# Substitutions in an antibody Fv against a Bacillus group-specific protein

The target, a group-specific protein from Bacillus, possibly one domain of it: MDQDKERRIGVLTEMLKDKIESIEKRNATHVYDEVNEAFGKHMAFILSKEEFSHFTVADLKPVSDVLVDFQNRYSKRCEV

The starting Fv: VH: EVQLVESGGGLVQPGGSLRLSCAASGFYIFLFKMVWVRQAPGKGLEWVAFIRLDENQKYYADTMKGRFTISRDNSKNTLYLQMNSLRAEDTAVYYCTRGLVFGYTLDVWGQGTLVTVSS VL: DIQMTQSPSSLSASVGDRVTITCSASSSVRSIYWYQQKPGKSPKPWIYRTSNLESGVPSRFSGSGSGTDFTLTISSLQPEDFATYYCQHQSYSSLTFGQGTKVEIK

The predicted pose of the binder on its target:
């Protein structure tokens, strides 16, 4: 992965980790659910931006790893 | 633009097999939960299967009991549904749809592909 | 798995009427989702997290409820609201739709 791709992935990964940490710090079920859906819609928008169109699956694995980890924790907590 | 396009539907005999494909554009399928939903003629929506971002996490409706397999090919940005041991009651339009990672909205739907199981 | 039961299965109402559709879960859930489907078309997201309207959904629609009982209400029915409405719930390992409520304008 070239240096520009690595830097852009790093920025995106840190943004995701910061947002997740902010959600978890509030630890309020109602606020947590609302922020999750809005954040999910925002994420869907960001990840469709043309600036990532040249990235491979391997390039995006760090982003995927952060999302997998959070989805597993989130889904178990909000199963009901 | 974000789009899902299903293909591979058709006429098949009972006991037969069919593989449906769902080609995604405008986003990477491996960053989302991907879902198959079907609708028999004149009937309601019925969930078939979903695959999480971790592709080993696959879940199926009970009525599909080991007959259907969901999978994806990340390099082709394509979701699949392998359907085996088909029965008349599997006749339906099959939709693929995209689920959010955070939240549960199914926000993008394909137009569907028709599967007809008949002698 | 949680089962979702909608009532009524279908209804006919006049333009301007207040319409209420109910969705009952087999056990307590945190929230549910609503989808609109017009004949020959794919479903559209309509209401998320029980009460939040999707972008472009008219303000005459509202959602409410908690626990096992949820509603979708149309305050003044319009001709373009003719559709079938589905409630839905998801868990970690499953996804369930209600059987649908067909709204006819008469």
């Amino acid at each position: 992965m070239d240096q520009d791709k690595e830097r852009r992935i790093g920025v995106l990964t840190e943004m995701l980790k910061d947002k997740i940490e902010s959600i978890e710090k509030r630890n309020a079920t109602h606020v947590y659910d609302e922020v999750n859906e809005a954040f999910g819609k925002h994420m869907a928008f960001i990840l469709s931006k043309e600036e990532f169109s040249h990235f491979t699956v391997a390039d995006l694995k760090p982003v995927s790893d952060v999302l997998v980890d959070f989805q597993n924790r989130y889904s178990k907590r909000c199963e009901v | 633009e974000v789009q899902l396009v299903e293909s591979g539907g058709g006429l098949v005999q009972p006991g037969g097999s069919l593989r449906l494909s769902c080609a995604a554009s405008g986003f990477y399928i491996f960053l989302f939960k991907m879902v198959w939903v079907r609708q028999a003629p004149g009937k309601g929506l019925e969930w078939v299967a979903f695959i999480r971002l971790d592709e080993n996490q696959k879940y199926y409706a009970d009525t599909m009991k080991g007959r259907f397999t969901i999978s994806r090919d990340n390099s082709k940005n394509t979701l699949y549904l392998q359907m085996n041991s088909l029965r008349a009651e599997d006749t339906a339009v099959y939709y693929c749809t995209r689920g959010l990672v955070f939240g549960y909205t199914l926000d993008v739907w394909g137009q569907g592909t028709l599967v007809t199981v008949s002698s | 798995d949680i089962q979702m039961t909608q009532s009524p299965s279908s209804l006919s109402a006049s333009v301007g009427d207040r319409v209420t559709i109910t969705c009952s879960a087999s056990s307590s859930v945190r929230s549910i989702y609503w989808y609109q489907q017009k004949p020959g078309k794919s479903p559209k997201p309509w209401i998320y997290r029980t009460s939040n309207l999707e972008s472009g959904v008219p303000s005459r629609f509202s959602g409410s409820g908690s626990g096992t009982d949820f509603t979708l209400t149309i305050s003044s029915l319009q001709p373009e609201d003719f559709a079938t409405y589905y409630c839905q719930h998801q868990s970690y390992s499953s996804l369930t739709f209600g059987q649908g409520t067909k709204v006819e304008i008469k």

The site is largely helical. Target Leu47, Leu60, Leu67 and Phe70 offer nonpolar surface to the heavy chain, while Asp33, Glu37 and Lys41 form a charged patch facing the light chain and CDR-H3. Binder residues carry H: (heavy) or L: (light) and are numbered sequentially along each chain, not by an antibody scheme. Unprefixed residues belong to the target.

Every structure here, and every gain, loss or tie in binding, is computed rather than measured. Each mutant is compared with the working design, initially the starting Fv.

## H:Gly103→Tyr and L:Arg30→Lys

Problem: Could H:Gly103→Tyr with L:Arg30→Lys boost affinity for the target?

Solution: No, predicted binding drops sharply. H:Gly103 in CDR-H3 only grazes Asn36, Glu37 and Tyr74, while L:Arg30 in CDR-L1 forms a salt bridge with Asp33 and rests against Cys78 and Val80. The mutant cannot be placed reliably on the target. Tyrosine may crowd the loop, or lysine may replace arginine poorly despite its charge.

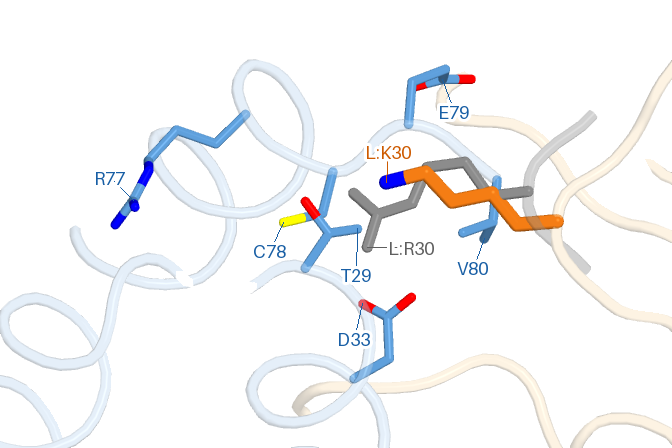
L:Arg30→Lys near Asp33, Cys78 and Val80, with the old side chain gray, the new one orange and target residues blue. These views use one predicted model apiece and draw its polar contacts as dashes; the text counts only contacts that most of the models share.

## H:Val101→His and H:Thr105→Asn

Problem: Will H:Val101→His with H:Thr105→Asn let the binder engage the target more strongly?

Solution: No, it is predicted to engage far less strongly. In CDR-H3, the valine lies against Leu67 and Gln71, and the threonine hydrogen-bonds to Glu37 through both backbone and side chain. No dependable complex emerges. Histidine may be too bulky or polar beside Leu67, or asparagine may misalign the bonds.

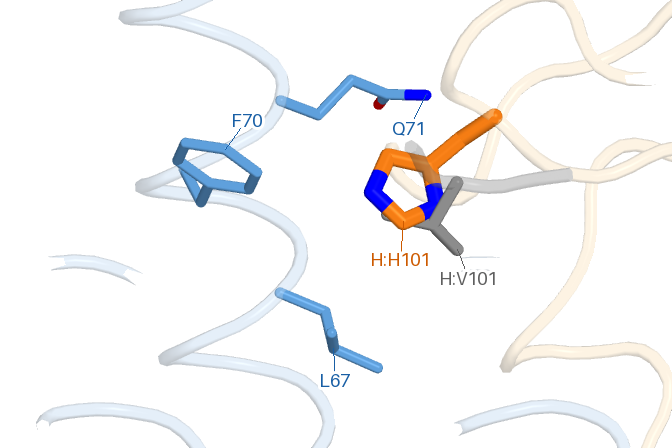
H:Val101→His with Leu67, Phe70 and Gln71.

## H:Leu100→Thr

Problem: Does H:Leu100→Thr strengthen the binder's hold?

Solution: No, modelled binding gets much weaker. This CDR-H3 leucine covers Glu37, Gly40 and Lys41, and with threonine the binding position becomes uncertain. Glycine leaves room on the helix face, which a shorter, more polar side chain probably fills badly.

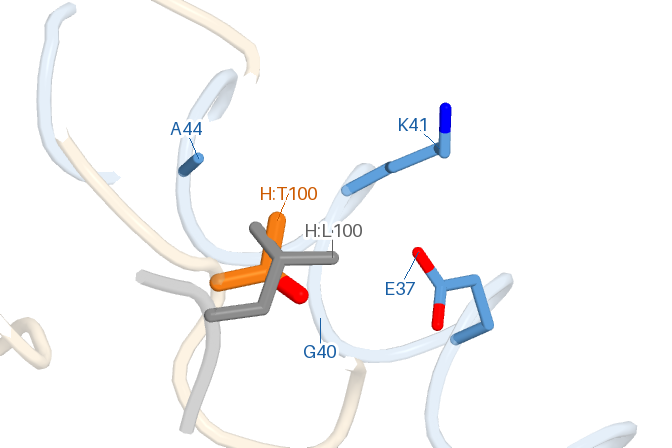
H:Leu100→Thr with Glu37, Gly40, Lys41 and Ala44.

## H:Phe30→Leu and L:Arg49→Gln

Problem: Imagine a mutant differing from the working design only by H:Phe30→Leu and L:Arg49→Gln. How would its affinity compare?

Solution: Its predicted affinity is higher. In CDR-H1, leucine keeps phenylalanine's contacts with Val57, Leu60 and Ser64, and neighbouring H:Leu31 gains Val63 and Leu67. In CDR-L2, glutamine gives up a salt bridge with Asp33 but hydrogen-bonds to the backbone of Asp33 and Glu34, still touching Glu37. Smaller side chains may allow a closer fit, though this pair cannot show which matters. Both enter the working design.

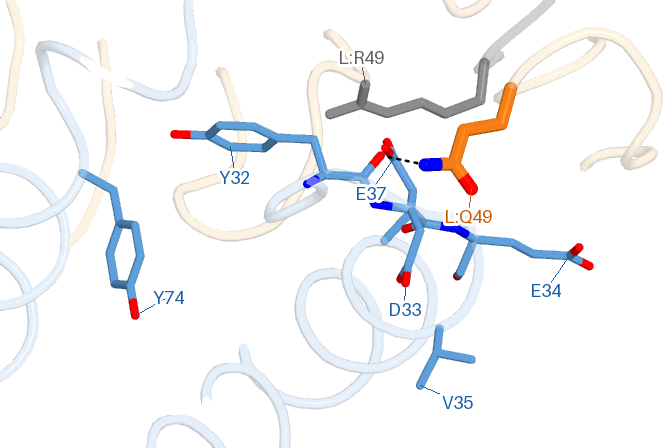
L:Arg49→Gln with Asp33, Glu34 and Glu37.

## H:Tyr104→Trp and L:Glu54→Ala

Problem: Could H:Tyr104→Trp with L:Glu54→Ala boost affinity?

Solution: No, it is expected to reduce binding. Tryptophan retains the CDR-H3 backbone bond to Glu37 and reaches Val80. Alanine in CDR-L2 removes the salt bridge with Lys41 and makes no lasting contact, while H:Phe102 loses Ile20. The missing charge pair is a plausible cost, but the larger ring could also be responsible.

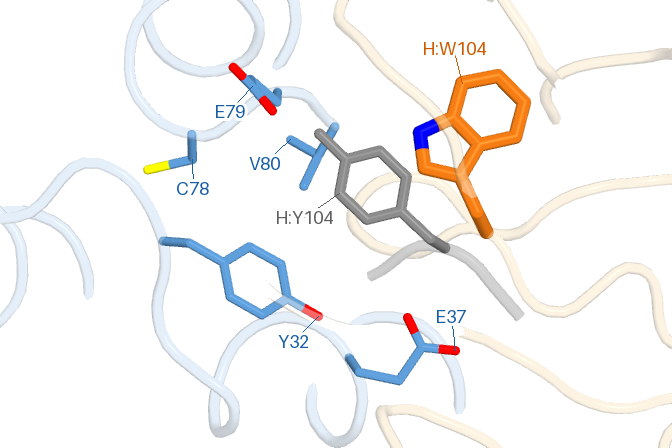
H:Tyr104→Trp with Tyr32, Glu37 and Val80.

## H:Leu31→Ile

Problem: Will H:Leu31→Ile let the binder engage more strongly?

Solution: No, less strongly, by prediction. Leucine spans Leu47, Val63, Ser64 and Leu67, whereas isoleucine keeps only Leu47 and Leu67. H:Tyr28 also loses its hydrogen bond to the Ser53 backbone. The isomers are similarly hydrophobic, so branching next to the backbone probably spoils the fit.

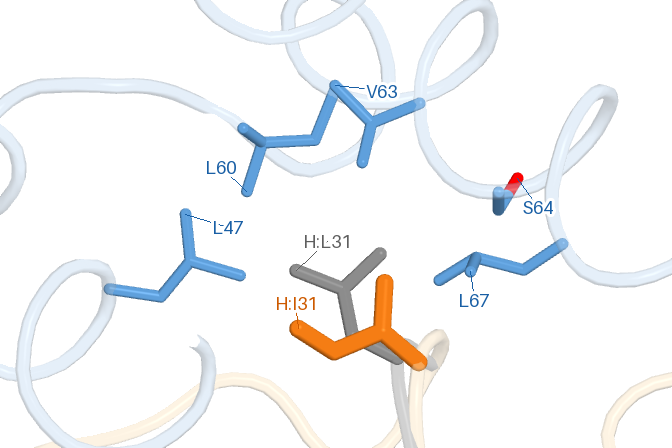
H:Leu31→Ile with Leu47, Val63, Ser64 and Leu67.

## H:Leu53→Lys and L:Arg30→Asn

Problem: Does H:Leu53→Lys with L:Arg30→Asn strengthen the hold?

Solution: No, computed binding gets far weaker. The CDR-H2 leucine sits against Leu67 and Val68, but lysine finds no stable partner. Asparagine keeps the His30 contact that L:Arg30 makes in the working design and adds hydrogen bonds to His30 and Asp33. However, the binder shifts, and H:Tyr28 loses its bonds to the target backbone. A charge facing nonpolar surface is a likely cause, though it is not tested alone.

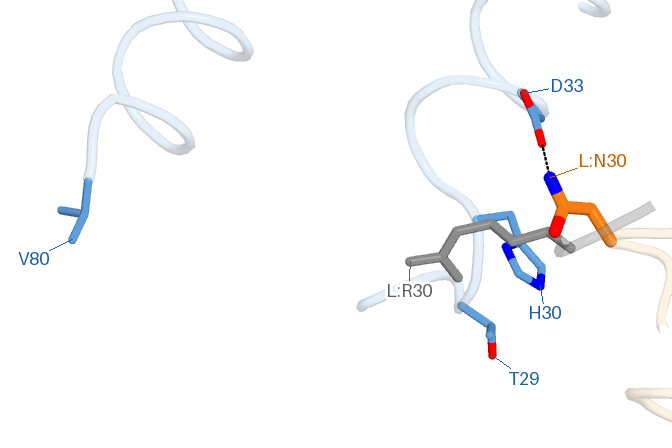
L:Arg30→Asn with Thr29, His30 and Asp33.

## H:Arg98→Leu

Problem: Imagine a mutant differing only by H:Arg98→Leu. How would its affinity compare?

Solution: Its predicted affinity is much lower. The arginine merely brushes Ala44, yet without it the complex cannot be modelled with confidence. Target contacts do not explain this. Arginine at the base of CDR-H3 often supports that loop's shape and may do so here.

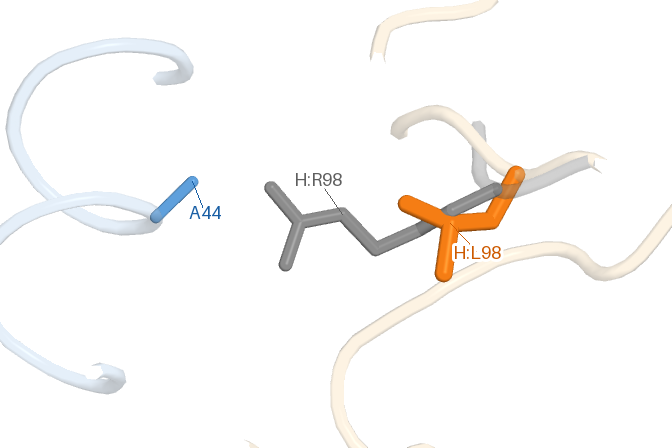
H:Arg98→Leu near Ala44, with the mutant laid onto the earlier design's pose.

## H:Tyr104→Phe

Problem: Could H:Tyr104→Phe boost affinity?

Solution: Yes, it is predicted to boost binding. Phenylalanine preserves the backbone bond to Glu37 and gains contact with Tyr32. New hydrogen bonds join L:Gln49 to Glu37 and L:Asn52 to Glu34, although H:Phe102 leaves Asn36. Dropping the hydroxyl may let the ring settle against Tyr32. The working design takes up this substitution.

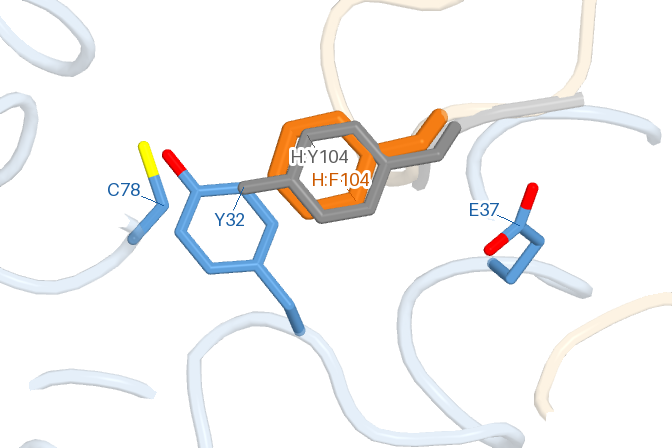
H:Tyr104→Phe with Tyr32, Glu37 and Cys78.

## H:Leu31→Ile with H:Phe104 in place

Problem: Will H:Leu31→Ile let the updated working design engage more strongly?

Solution: No, modelled engagement is weaker. Isoleucine again holds Leu47 and Leu67 but misses Val63 and Ser64, and L:Asn52 loses Glu34. The same local loss in both backgrounds supports a preference for leucine's shape.

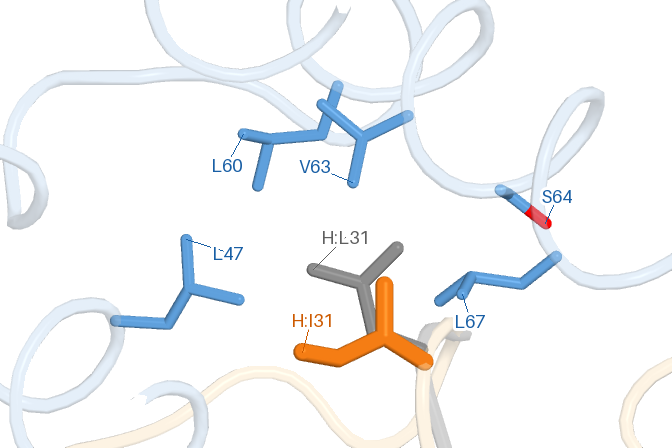
H:Leu31→Ile with Leu47, Leu60, Val63, Ser64 and Leu67.

## H:Leu30→Glu

Problem: Does H:Leu30→Glu strengthen the hold?

Solution: No, predicted binding weakens greatly. Leucine rests on Leu60 and Ser64, whereas glutamate only skims Val57. The bonds from L:Gln49 to Glu37 and L:Asn52 to Glu34 also disappear. A carboxylate is costly to strip of water, and this mostly nonpolar patch probably offers little in return.

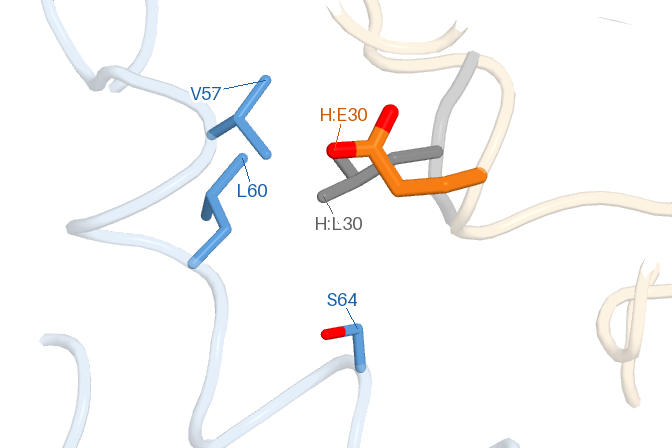
H:Leu30→Glu with Val57, Leu60 and Ser64.

## H:Leu31→Phe and L:Gln49→Arg

Problem: Imagine a mutant differing only by H:Leu31→Phe and L:Gln49→Arg. How would its affinity compare?

Solution: Its computed affinity is lower. Phenylalanine keeps leucine's partners and adds Leu60, but H:Tyr28 loses its Ser53 bond. Arginine lies along Asp33, Glu34 and Glu37 without forming a salt bridge, and glutamine's hydrogen bonds to Glu37 and the Tyr32 backbone are gone. Either crowding by the ring or those lost bonds could explain the decline.

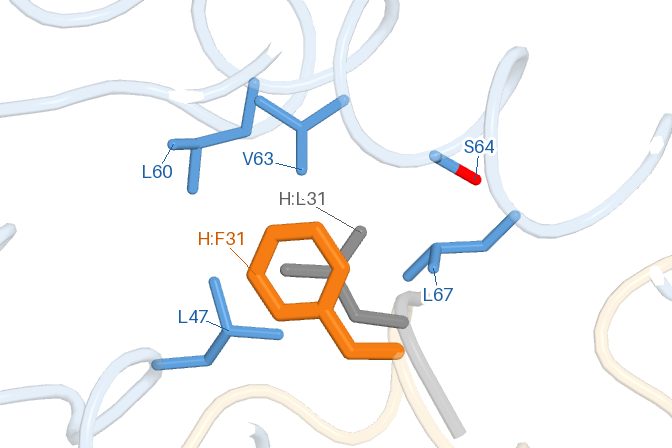
H:Leu31→Phe with Leu47, Leu60, Val63, Ser64 and Leu67.

## H:Leu30→Phe

Problem: Could H:Leu30→Phe boost affinity?

Solution: No, the prediction is reduced binding. The ring adds Val57 to the Leu60 and Ser64 contacts, but H:Leu31 loses Val63 and H:Tyr28 loses Phe55. Its bulk may hold these neighbours away. This lone reversal suggests that H:Leu30 contributed to the earlier paired gain.

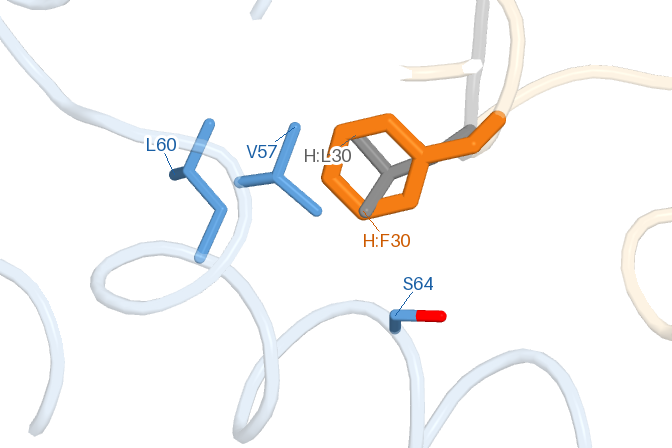
H:Leu30→Phe with Val57, Leu60 and Ser64.

## H:Tyr28→Pro and H:Arg52→Tyr

Problem: Will H:Tyr28→Pro with H:Arg52→Tyr let the binder engage more strongly?

Solution: Yes, more strongly, as modelled. In CDR-H1, proline keeps Leu60 but gives up tyrosine's hydrogen bonds to the backbone of Phe52, Ser53 and Phe55. In CDR-H2, tyrosine lies against Gln71, which arginine hardly reaches. H:Val2 and H:Phe27 now touch Ser48, and H:Arg98 hydrogen-bonds to it. Proline may stiffen or reseat its loop, and the new ring may improve packing, but their effects cannot be separated. Both join the working design.

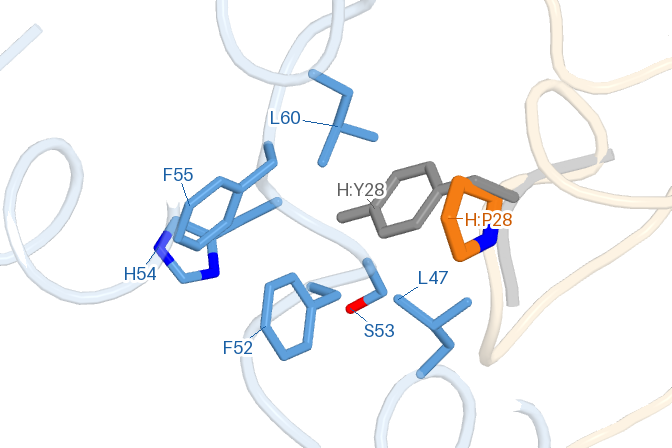
H:Tyr28→Pro with Phe52, Ser53, Phe55 and Leu60.

## H:Leu100→Gln

Problem: Does H:Leu100→Gln strengthen the hold?

Solution: No, expected binding gets weaker. Leucine covers Gly40 and Lys41, while glutamine just grazes Gly40. The hydrogen bonds from H:Thr105 to Lys41 and L:Gln49 to Glu37 are lost too. Together with the threonine result, this suggests that the position needs nonpolar bulk.

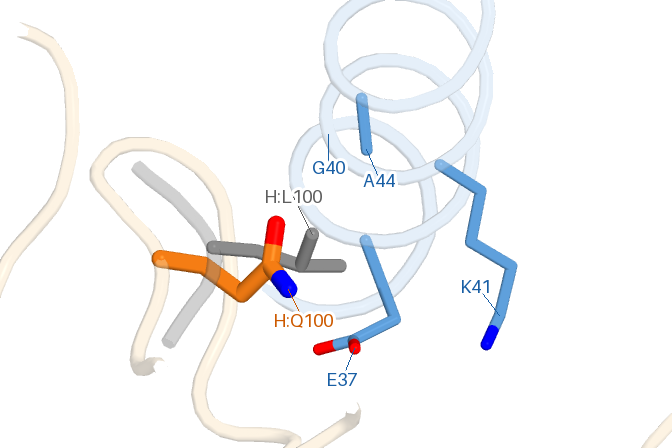
H:Leu100→Gln with Glu37, Gly40, Lys41 and Ala44.

## H:Arg98→Tyr and H:Gly103→Gln

Problem: Imagine a mutant differing only by H:Arg98→Tyr and H:Gly103→Gln. How would its affinity compare?

Solution: Its predicted affinity is far lower. The substitutions remove the arginine that bonds to Ser48 and add a side chain where glycine passes close to Tyr32 and Glu37. No trustworthy binding arrangement results. Either change could distort CDR-H3, and losing this arginine has already proved costly in the predictions.

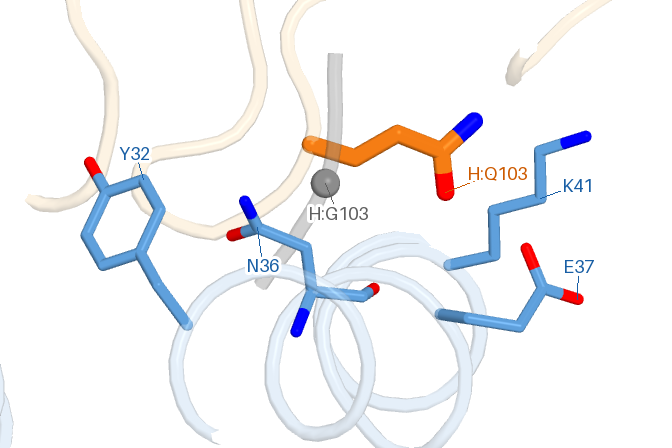
H:Gly103→Gln with Tyr32, Asn36, Glu37 and Lys41.

## H:Gly26→Phe and H:Arg98→Thr

Problem: Could H:Gly26→Phe with H:Arg98→Thr boost affinity?

Solution: No, computed binding falls steeply. H:Gly26 in CDR-H1 lightly touches Leu47, Ser48 and Ser53, and H:Arg98 bonds to Ser48. The mutant has no well-defined position on the target. Losing the arginine may suffice, so the effect of phenylalanine remains unknown.

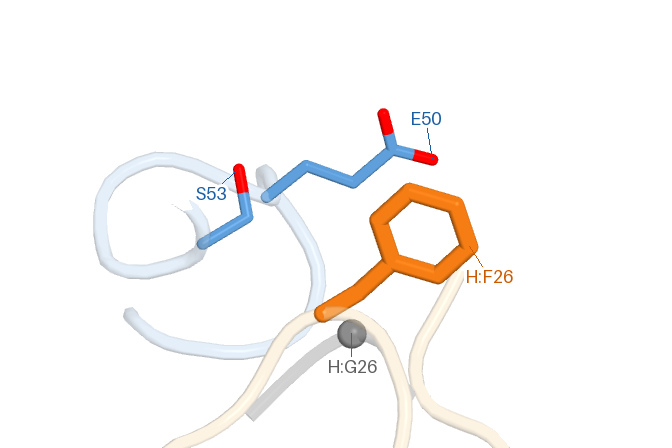
H:Gly26→Phe with Glu50 and Ser53.

## The resulting design and what the target favors

The best design carries H:Tyr28→Pro, H:Phe30→Leu, H:Arg52→Tyr, H:Tyr104→Phe and L:Arg49→Gln. It is predicted to bind far better than the starting Fv, with a confidently modelled interface.

Its sequence: VH: EVQLVESGGGLVQPGGSLRLSCAASGFPILLFKMVWVRQAPGKGLEWVAFIYLDENQKYYADTMKGRFTISRDNSKNTLYLQMNSLRAEDTAVYYCTRGLVFGFTLDVWGQGTLVTVSS VL: DIQMTQSPSSLSASVGDRVTITCSASSSVRSIYWYQQKPGKSPKPWIYQTSNLESGVPSRFSGSGSGTDFTLTISSLQPEDFATYYCQHQSYSSLTFGQGTKVEIK

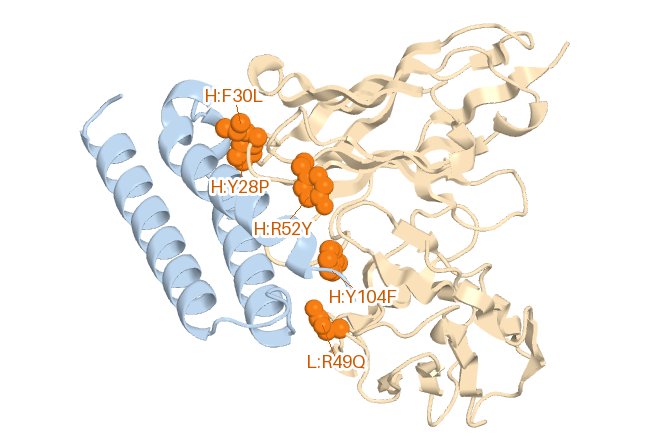
The final complex, with the target pale blue, the binder pale orange and side chains that differ from the start as orange spheres.

The predictions favor well-fitted nonpolar side chains against the helices: H:Leu30 on Val57, Leu60 and Ser64, H:Leu31 between Leu47 and Leu67, and H:Leu100 over Gly40 and Lys41. Phenylalanine is preferred to tyrosine at H:104, beside Tyr32. H:Phe102, never varied, sits among Leu16, Ile20, Ile23, Phe39, Met43 and Phe70. H:Pro28 and H:Tyr52 are favored as a pair.

At the charged patch, the modelled interface relies on polar partners. H:Thr105, L:Tyr33, L:Gln49 and the CDR-H3 backbone bond to Glu37, while L:Glu54 pairs with Lys41.

The predictions argue against polar residues at H:100, glutamate or phenylalanine at H:30, isoleucine at H:31, and replacing H:Arg98. Less certainly, since these changes come only in pairs, they discourage a charge at H:53 or a side chain at H:103.